# Nanobody variants against a MarR family regulator

The target was a DNA-binding MarR family transcriptional regulator: MKAASRQVQFDELIHAPIRLRICASLAPLQWAEFAQLRDALEVADSVLSKHLKQLSEAGYVEVERFSKGGRSHVRVALTRNGRKAYIGHVAALRAMTDETT

The starting binder was a 124-residue nanobody: QVQLQESGGGLVQPGSSLRLSCAASGFTFLFYEMHWVRQAPGKGPEWVSSISGRSGYINYATSVKGRFSISRDNPSKTLYLQMNSLRPEDSAVYYCAALDAFKHTGERGQYDYRGQGTQVTVSS

Predicted structure:
């Protein structure tokens, strides 16, 4: 399997400031809690939910409720496709900034 | 006008199989974690199974694990419960229920929507 089978490709959906920050926050993690992600991004619940729905519709994230310490929590993860798209987008941004530097 | 309509219940003998369906409309099905909950006469509701919007996370109650299988078909907006090796203890009204997976509301765990239910009766 070729290491370069993944395309370097600018992704319009990921490029929006908040969606880019969501992907960047999730990329090093298996998942993050909704509240932790919301607090790190400093956005309202409804704003985060809106952007996560857009990413989910594209197949880039998935969310699940789970129990921890007897309480219900929501966790968010990049899918395999979301991770690939984010990596390809970052590579495209790097190529653009290398050109202008 | 949200609707959740269960079907596929009936009267069967122990050891039989049934497949329940739940047809959803009036909301974006993909954005909802779907659940099966059952209620026997004179008892409180019992959670049975759940499935995430993209089917990446599936869970079962210990009482049904290995016998029941939850699935969803997002294009047709339909939730399923395959019930095998049915026992008299499985007799109940089965409801499908929906939770907005993207709404963080940690102060409760109540379902946003619930159907009218379908009766499953397992008797010899």
């Amino acid at each position: 399997m070729k290491a370069a089978s993944r395309q370097v490709q600018f992704d319009e959906l990921i490029h929006a400031p908040i969606r880019l920050r969501i992907c960047a926050s999730l990329a090093p993690l298996q998942w993050a809690e909704f509240a932790q992600l919301r607090d790190a991004l400093e956005v309202a619940d409804s704003v985060l939910s809106k952007h996560l729905k857009q990413l989910s519709e594209a197949g880039y994230v998935e969310v699940e409720r789970f129990s921890k310490g007897g309480r219900s929590h929501v966790r968010v993860a990049l899918t395999r496709n979301g991770r690939k798209a984010y990596i390809g987008h970052v590579a495209a941004l790097r190529a653009m900034t290398d050109e202008t530097t | 006008q949200v609707q959740l309509q269960e079907s596929g219940g009936g009267l069967v003998q122990p050891g039989s199989s049934l497949r329940l369906s739940c047809a959803a409309s009036g909301f974006t099905f993909l954005f909802y974690e779907m659940h099966w909950v059952r209620q026997a006469p004179g008892k409180g509701p019992e959670w049975v199974s759940s499935i995430s919007g993209r089917s990446g996370y599936i869970n079962y109650a210990t009482s049904v694990k290995g016998r029941f299988s939850i699935s969803r078909d997002n294009p047709s907006k339909t939730l399923y419960l395959q019930m095998n090796s049915l026992r008299p203890e499985d007799s109940a009204v089965y409801y499908c229920a929906a939770l907005d997976a993207f709404k963080h509301t940690g102060e409760r765990g109540q379902y946003d929507y619930r159907g009218q239910g379908t009766q499953v009766t397992v008797s010899s």

The site spanned target helices, including F34 and the stretch from S49 to E57, and strands carrying E62 to R65 and R71 to V74. It mixed acidic E62 and E64 with basic K53 and R65 and hydrophobic L52 and V63. Numbering is sequential along each chain and follows no antibody scheme.

All structures and outcomes came from comparing computed models, not from measurements. Every mutation was made in the binder, starting from the best design so far, called the baseline.

## CDR2, CDR3 and the target's charged residues

With S52G, D100L and G106S, the binder was predicted to underperform the starting design. In CDR2, S52 had hydrogen-bonded to target E62, while in CDR3, D100 had formed a salt bridge with target K53 and G106 had no stable partner. The variant could not be placed reliably. Losing two polar interactions was a plausible cause, though the three effects could not be separated.

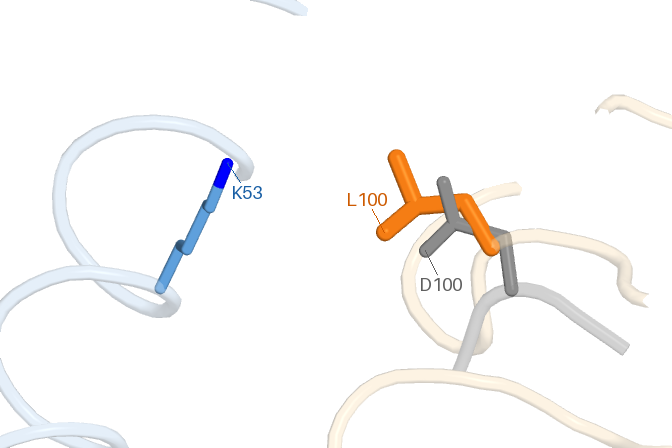
D100L is shown near target K53, with the old side chain gray, the new one orange and the target blue. The close-ups each come from a single predicted structure, whose polar contacts are dashed; a bond that most other predictions lack is treated as absent in the text.

The predicted effect of G56R with L99M was stronger binding. G56 had offered only a backbone hydrogen bond to target E62, whereas arginine formed salt bridges with both E62 and E64. Methionine lay against target R65, as leucine had. Binder S52 also gained a hydrogen bond to target E64, and binder E33 reached target F66 and S67. A positive charge beside two carboxylates seemed the best explanation, although neither mutation was tested alone. This design became the baseline.

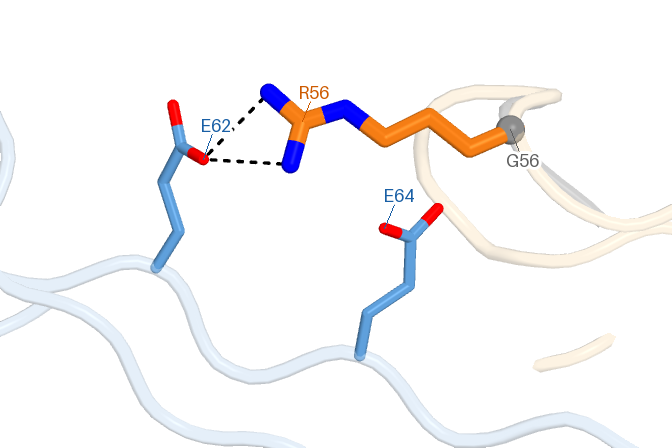
G56R is shown with target E62 and E64, with the old binder laid onto the new pose.

The computed binding call for R56G with R108P was a loss. Going back to glycine traded both salt bridges for the backbone bond to target E62, and the added contacts of binder E33 and S52 disappeared. In CDR3, R108 had only grazed target S67 and G70, and proline rested against G70. This fit a useful role for R56, but the proline could also have contributed.

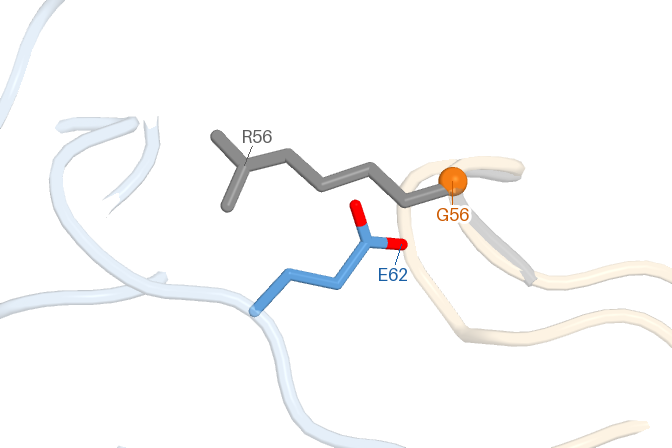
R56G is shown with target E62, with the old binder laid onto the new pose.

## Along the strand from target E62 to R65

Carrying E33N, the binder was predicted to attach far less firmly. In CDR1, E33 had formed a salt bridge with target R65, packed against R65 and F66, and hydrogen-bonded to the backbone of S67. The variant had no dependable pose. Asparagine is shorter and neutral, so it probably lacked both the reach and the charge to pair with the arginine.

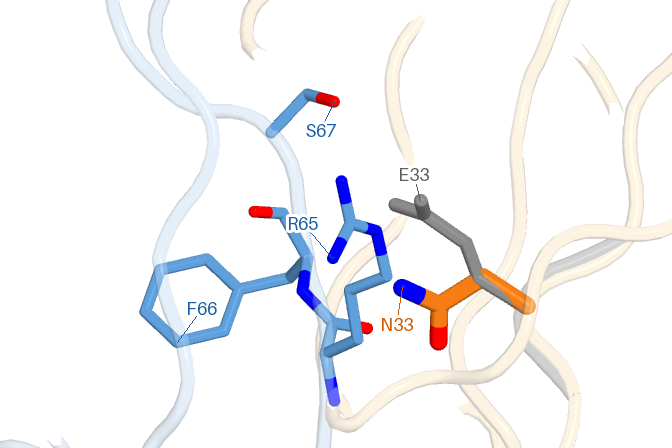
E33N is overlaid on the earlier pose beside target R65, F66 and S67.

One would have expected the R54T variant to bind about as tightly as the baseline. Both residues packed against target E62 and E64 and made a backbone hydrogen bond to E64. Threonine added another hydrogen bond to E64, while binder E33 and N59 lost theirs to target S67. Despite the acidic neighbours, a positive charge appeared dispensable at this CDR2 position. The mutation was not kept.

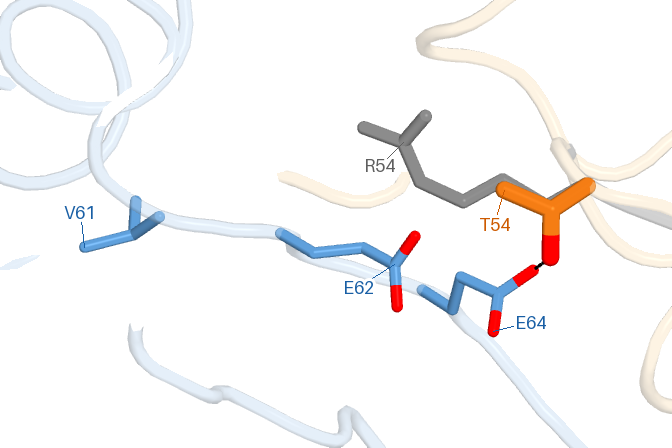
R54T is shown with target V61, E62 and E64.

With E33N and M99L together, the modelled binder fell far short of the baseline. E33 and M99 had both touched target R65, and no trustworthy complex emerged once they were replaced. Since E33N alone had done similar damage, this said little about leucine at 99.

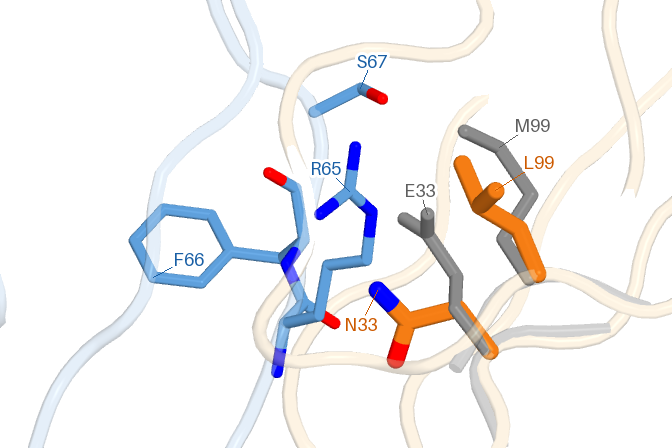
E33N and M99L are overlaid on the earlier pose near target R65, F66 and S67.

The predicted effect of A101I was much weaker binding. This small CDR3 residue had sat against target R65, and the isoleucine variant found no convincing placement. A bulky, beta-branched side chain may have crowded the strand or distorted the loop. Extra hydrophobic surface generally helps only where there is room for it.

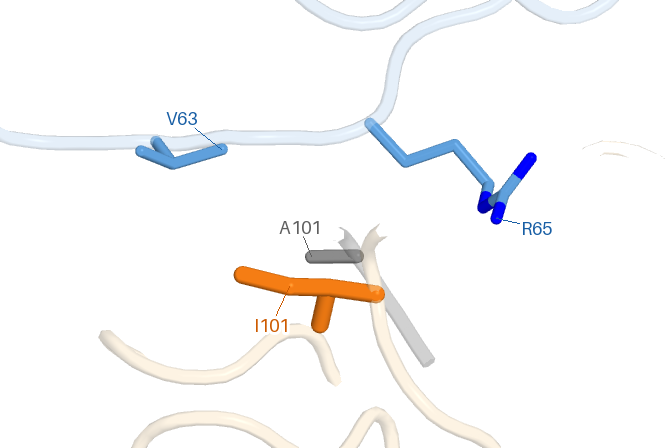
A101I is shown with target V63 and R65.

For E33N, R54N and R108P combined, the computed binding call was a large loss. In the baseline, E33 had paired with target R65, R54 had lain along target E62 and E64, and R108 had been peripheral. The new pose was too uncertain to interpret. Removing E33 could have been enough to explain the result.

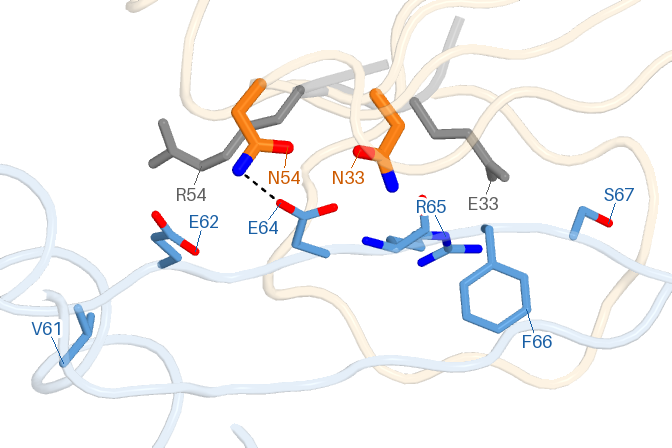
E33N and R54N are shown with target residues including E62, E64 and R65.

Carrying just E33N and R54N, the binder was again expected to hold far less firmly. Keeping R108 did not restore a reliable pose, so the proline was not needed for a loss this large. The missing salt bridge to target R65 remained the common suspect, masking whatever R54N did.

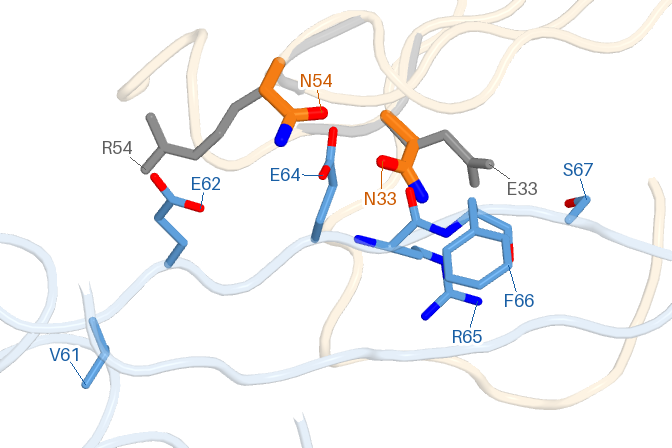
R54N and E33N are overlaid on the earlier pose near target E62, E64 and R65.

One would have expected the design with R54N, M99L and T105D to bind more tightly than the baseline. N54 hydrogen-bonded to target E62 in place of arginine's broader contacts, and L99 still lay against target R65. T105 had made a backbone hydrogen bond to R65, whereas D105 had no consistent partner. Elsewhere, binder F31 gained packing against target K53 and binder R56 against target E62, while binder E33 lost target F66 and S67. These mixed changes did not clearly explain the gain. All three mutations entered the baseline.

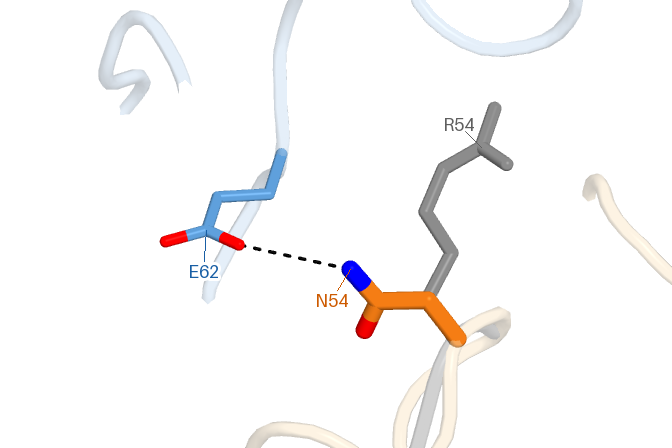
R54N is shown with target E62, with the old binder laid onto the new pose.

Assessed on this new baseline, E33N was predicted to underperform by a wide margin. Here E33 had contacted only target R65, through packing and a salt bridge, yet replacing it still left no credible pose. That pointed to the R65 pairing, more than the earlier F66 and S67 contacts, as its main contribution.

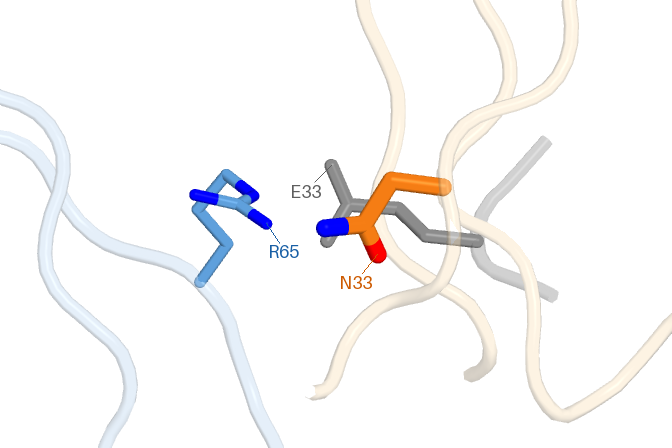
E33N is shown with target R65.

## CDR3 against the helix around target K53

The expected effect of D100Q was far weaker binding. D100 had linked two parts of the site, with a salt bridge to target K53 on the helix and a backbone hydrogen bond to target R65 on the strand. The variant's position was unresolved. Glutamine is polar but neutral, and leucine here had also been part of a losing design, which suggested that the charge mattered.

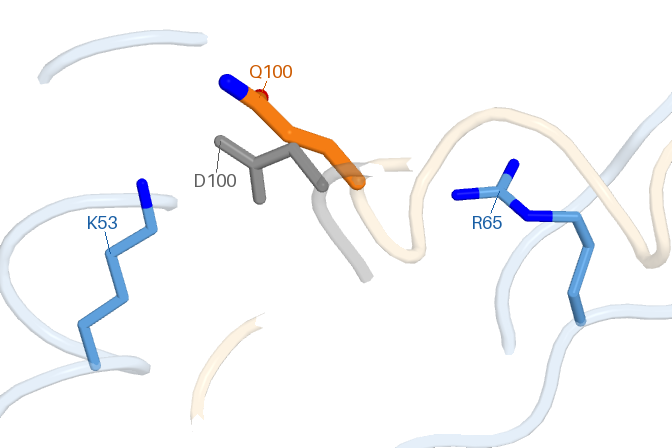
D100Q is overlaid on the earlier pose beside target K53 and R65.

The modelled binding call for F102I was a large loss. F102 had nestled among target S49, L52, K53, S56 and V63, with a backbone hydrogen bond to S49. Isoleucine yielded no well-defined complex. Being hydrophobic was apparently not enough, perhaps because a shorter, branched side chain could not fill the space that the flat ring occupied.

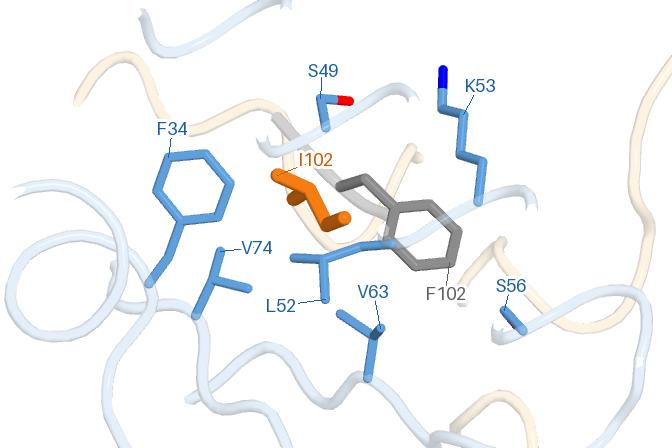
F102I is shown with target residues including S49, L52, K53, S56 and V63.

## CDR3 near target R71 to H73

Carrying G106L, the binder was predicted to attach more firmly. Glycine had only brushed target S72, whereas L106 made a backbone-to-backbone hydrogen bond with it. Neighbouring D105 gained backbone bonds to target R71 and S72 and packing against H73, although binder N54 lost its bond to target E62. Because the new bonds ran through the main chain, leucine may have worked by restricting a flexible loop to a shape that paired with the strand. This design became the baseline.

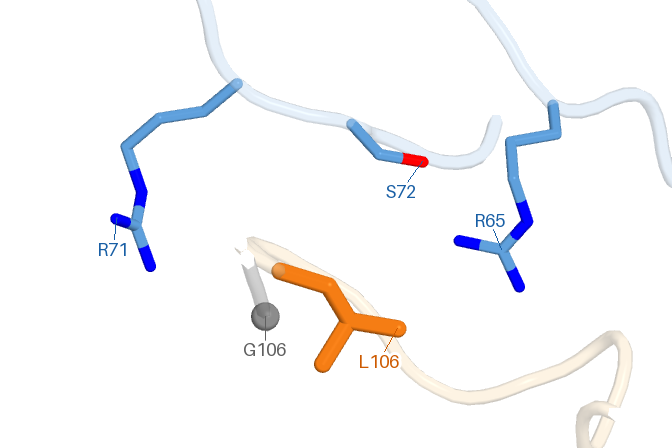
G106L is shown with target R65, R71 and S72.

One would have expected the R108P variant to bind far more weakly. Neither residue at 108 had a lasting target contact, but the binder shifted. It lost the salt bridge from D100 to target K53, the packing of F102 against target S56 and the backbone bond from D105 to target R71. New CDR2 hydrogen bonds to target E64 evidently did not compensate. Proline constrains the backbone and lacks an amide hydrogen, so it probably acted by reshaping CDR3.

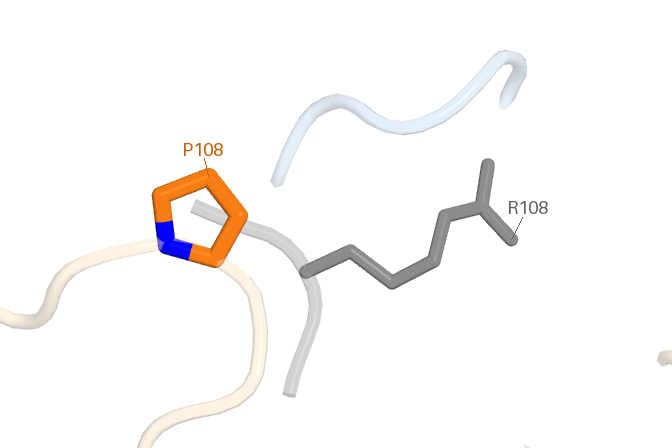
R108P is shown with no target residue close enough to draw.

With E107A and R108P, the computed binder performed far below the baseline. E107 had made marginal contact with target R71, and neither new residue engaged the target steadily. The pose moved again, taking binder F31 and D100 off target K53. The resemblance to R108P alone left the effect of E107A unknown.

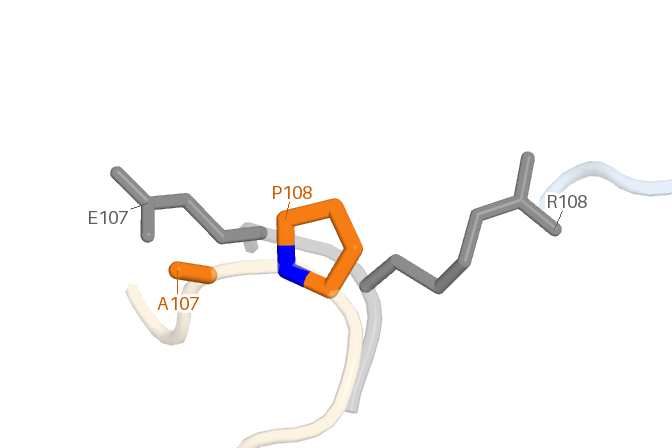
E107A and R108P are shown with the old binder laid onto the new pose and no target residue close enough to draw.

## The CDR loops across the target strands

On the baseline containing L106, the predicted effect of E33N was weaker binding. Asparagine only skimmed target R65, where glutamate had packed and formed a salt bridge. This time a pose survived and the penalty was smaller, possibly because the added CDR3 contacts helped hold the binder in place.

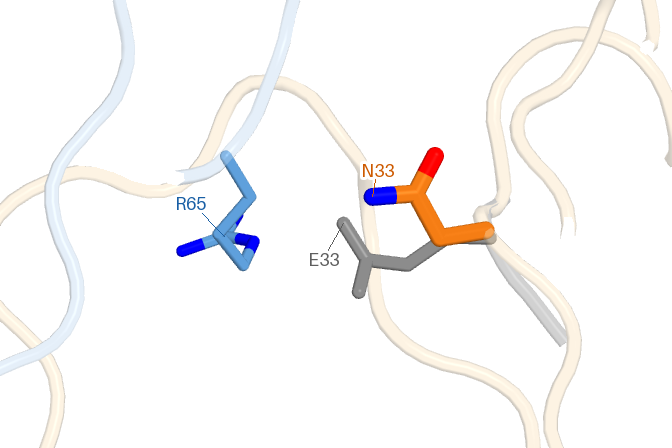
E33N is shown beside target R65.

The predicted binding call for Y57S with D105Y was a large loss. In CDR2, Y57 had covered target V63 and E64. By this stage D105 had a salt bridge to target R71 as well as its backbone bonds and packing. The variant could not be positioned with confidence. Serine removed an aromatic surface and tyrosine replaced a small acid with a bulky neutral ring, so either could have been responsible.

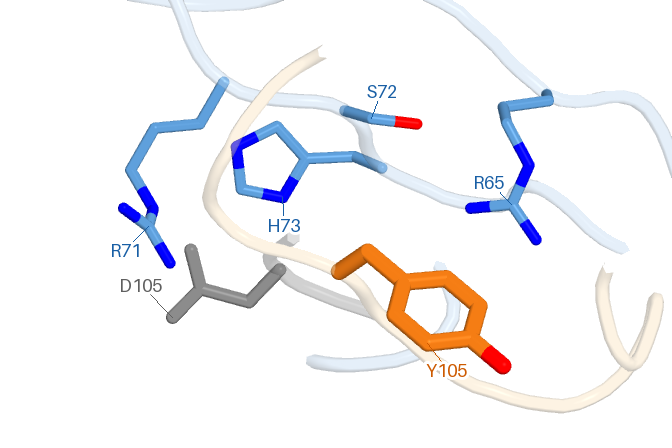
D105Y is overlaid on the earlier pose near target R65, R71, S72 and H73.

## The whole interface

The best design carried R54N, G56R, T105D and G106L, with position 99 back at leucine. It had a confidently modelled interface and was predicted to bind far better than the start.

Its sequence was: QVQLQESGGGLVQPGSSLRLSCAASGFTFLFYEMHWVRQAPGKGPEWVSSISGNSRYINYATSVKGRFSISRDNPSKTLYLQMNSLRPEDSAVYYCAALDAFKHDLERGQYDYRGQGTQVTVSS

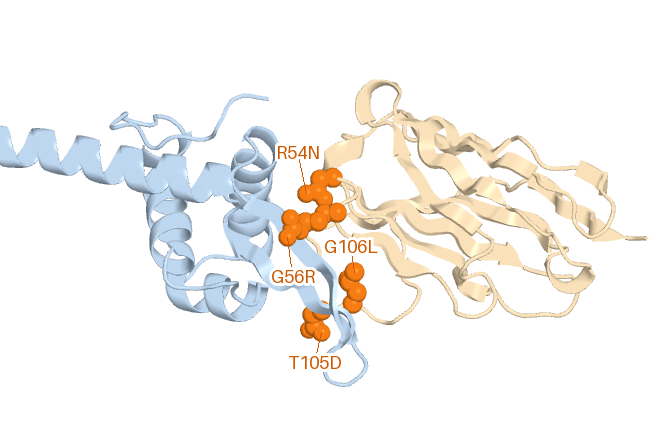
The final complex is shown with the target pale blue, the binder pale orange and the side chains that differ from the start as orange spheres.

The predictions favored acidic binder residues facing the target's basic ones: E33 for R65, D100 for K53 and, less certainly, D105 for R71. They also favored aromatic F102 between helix and strand, a small alanine at 101, and leucine over glycine at 106, where the backbone paired with target S72. In CDR2, they leaned toward basic R56 beside target E62 and aromatic Y57 over target V63 and E64, though neither was tested in isolation. Position 54 accepted several polar side chains, and 99 appeared to take leucine or methionine.

The changes to avoid, by these predictions, were neutralizing E33 or D100, adding bulk at 101, swapping the ring at 102 for a branched chain, and putting proline at 108, which disturbed the modelled interface even without a steady contact of its own.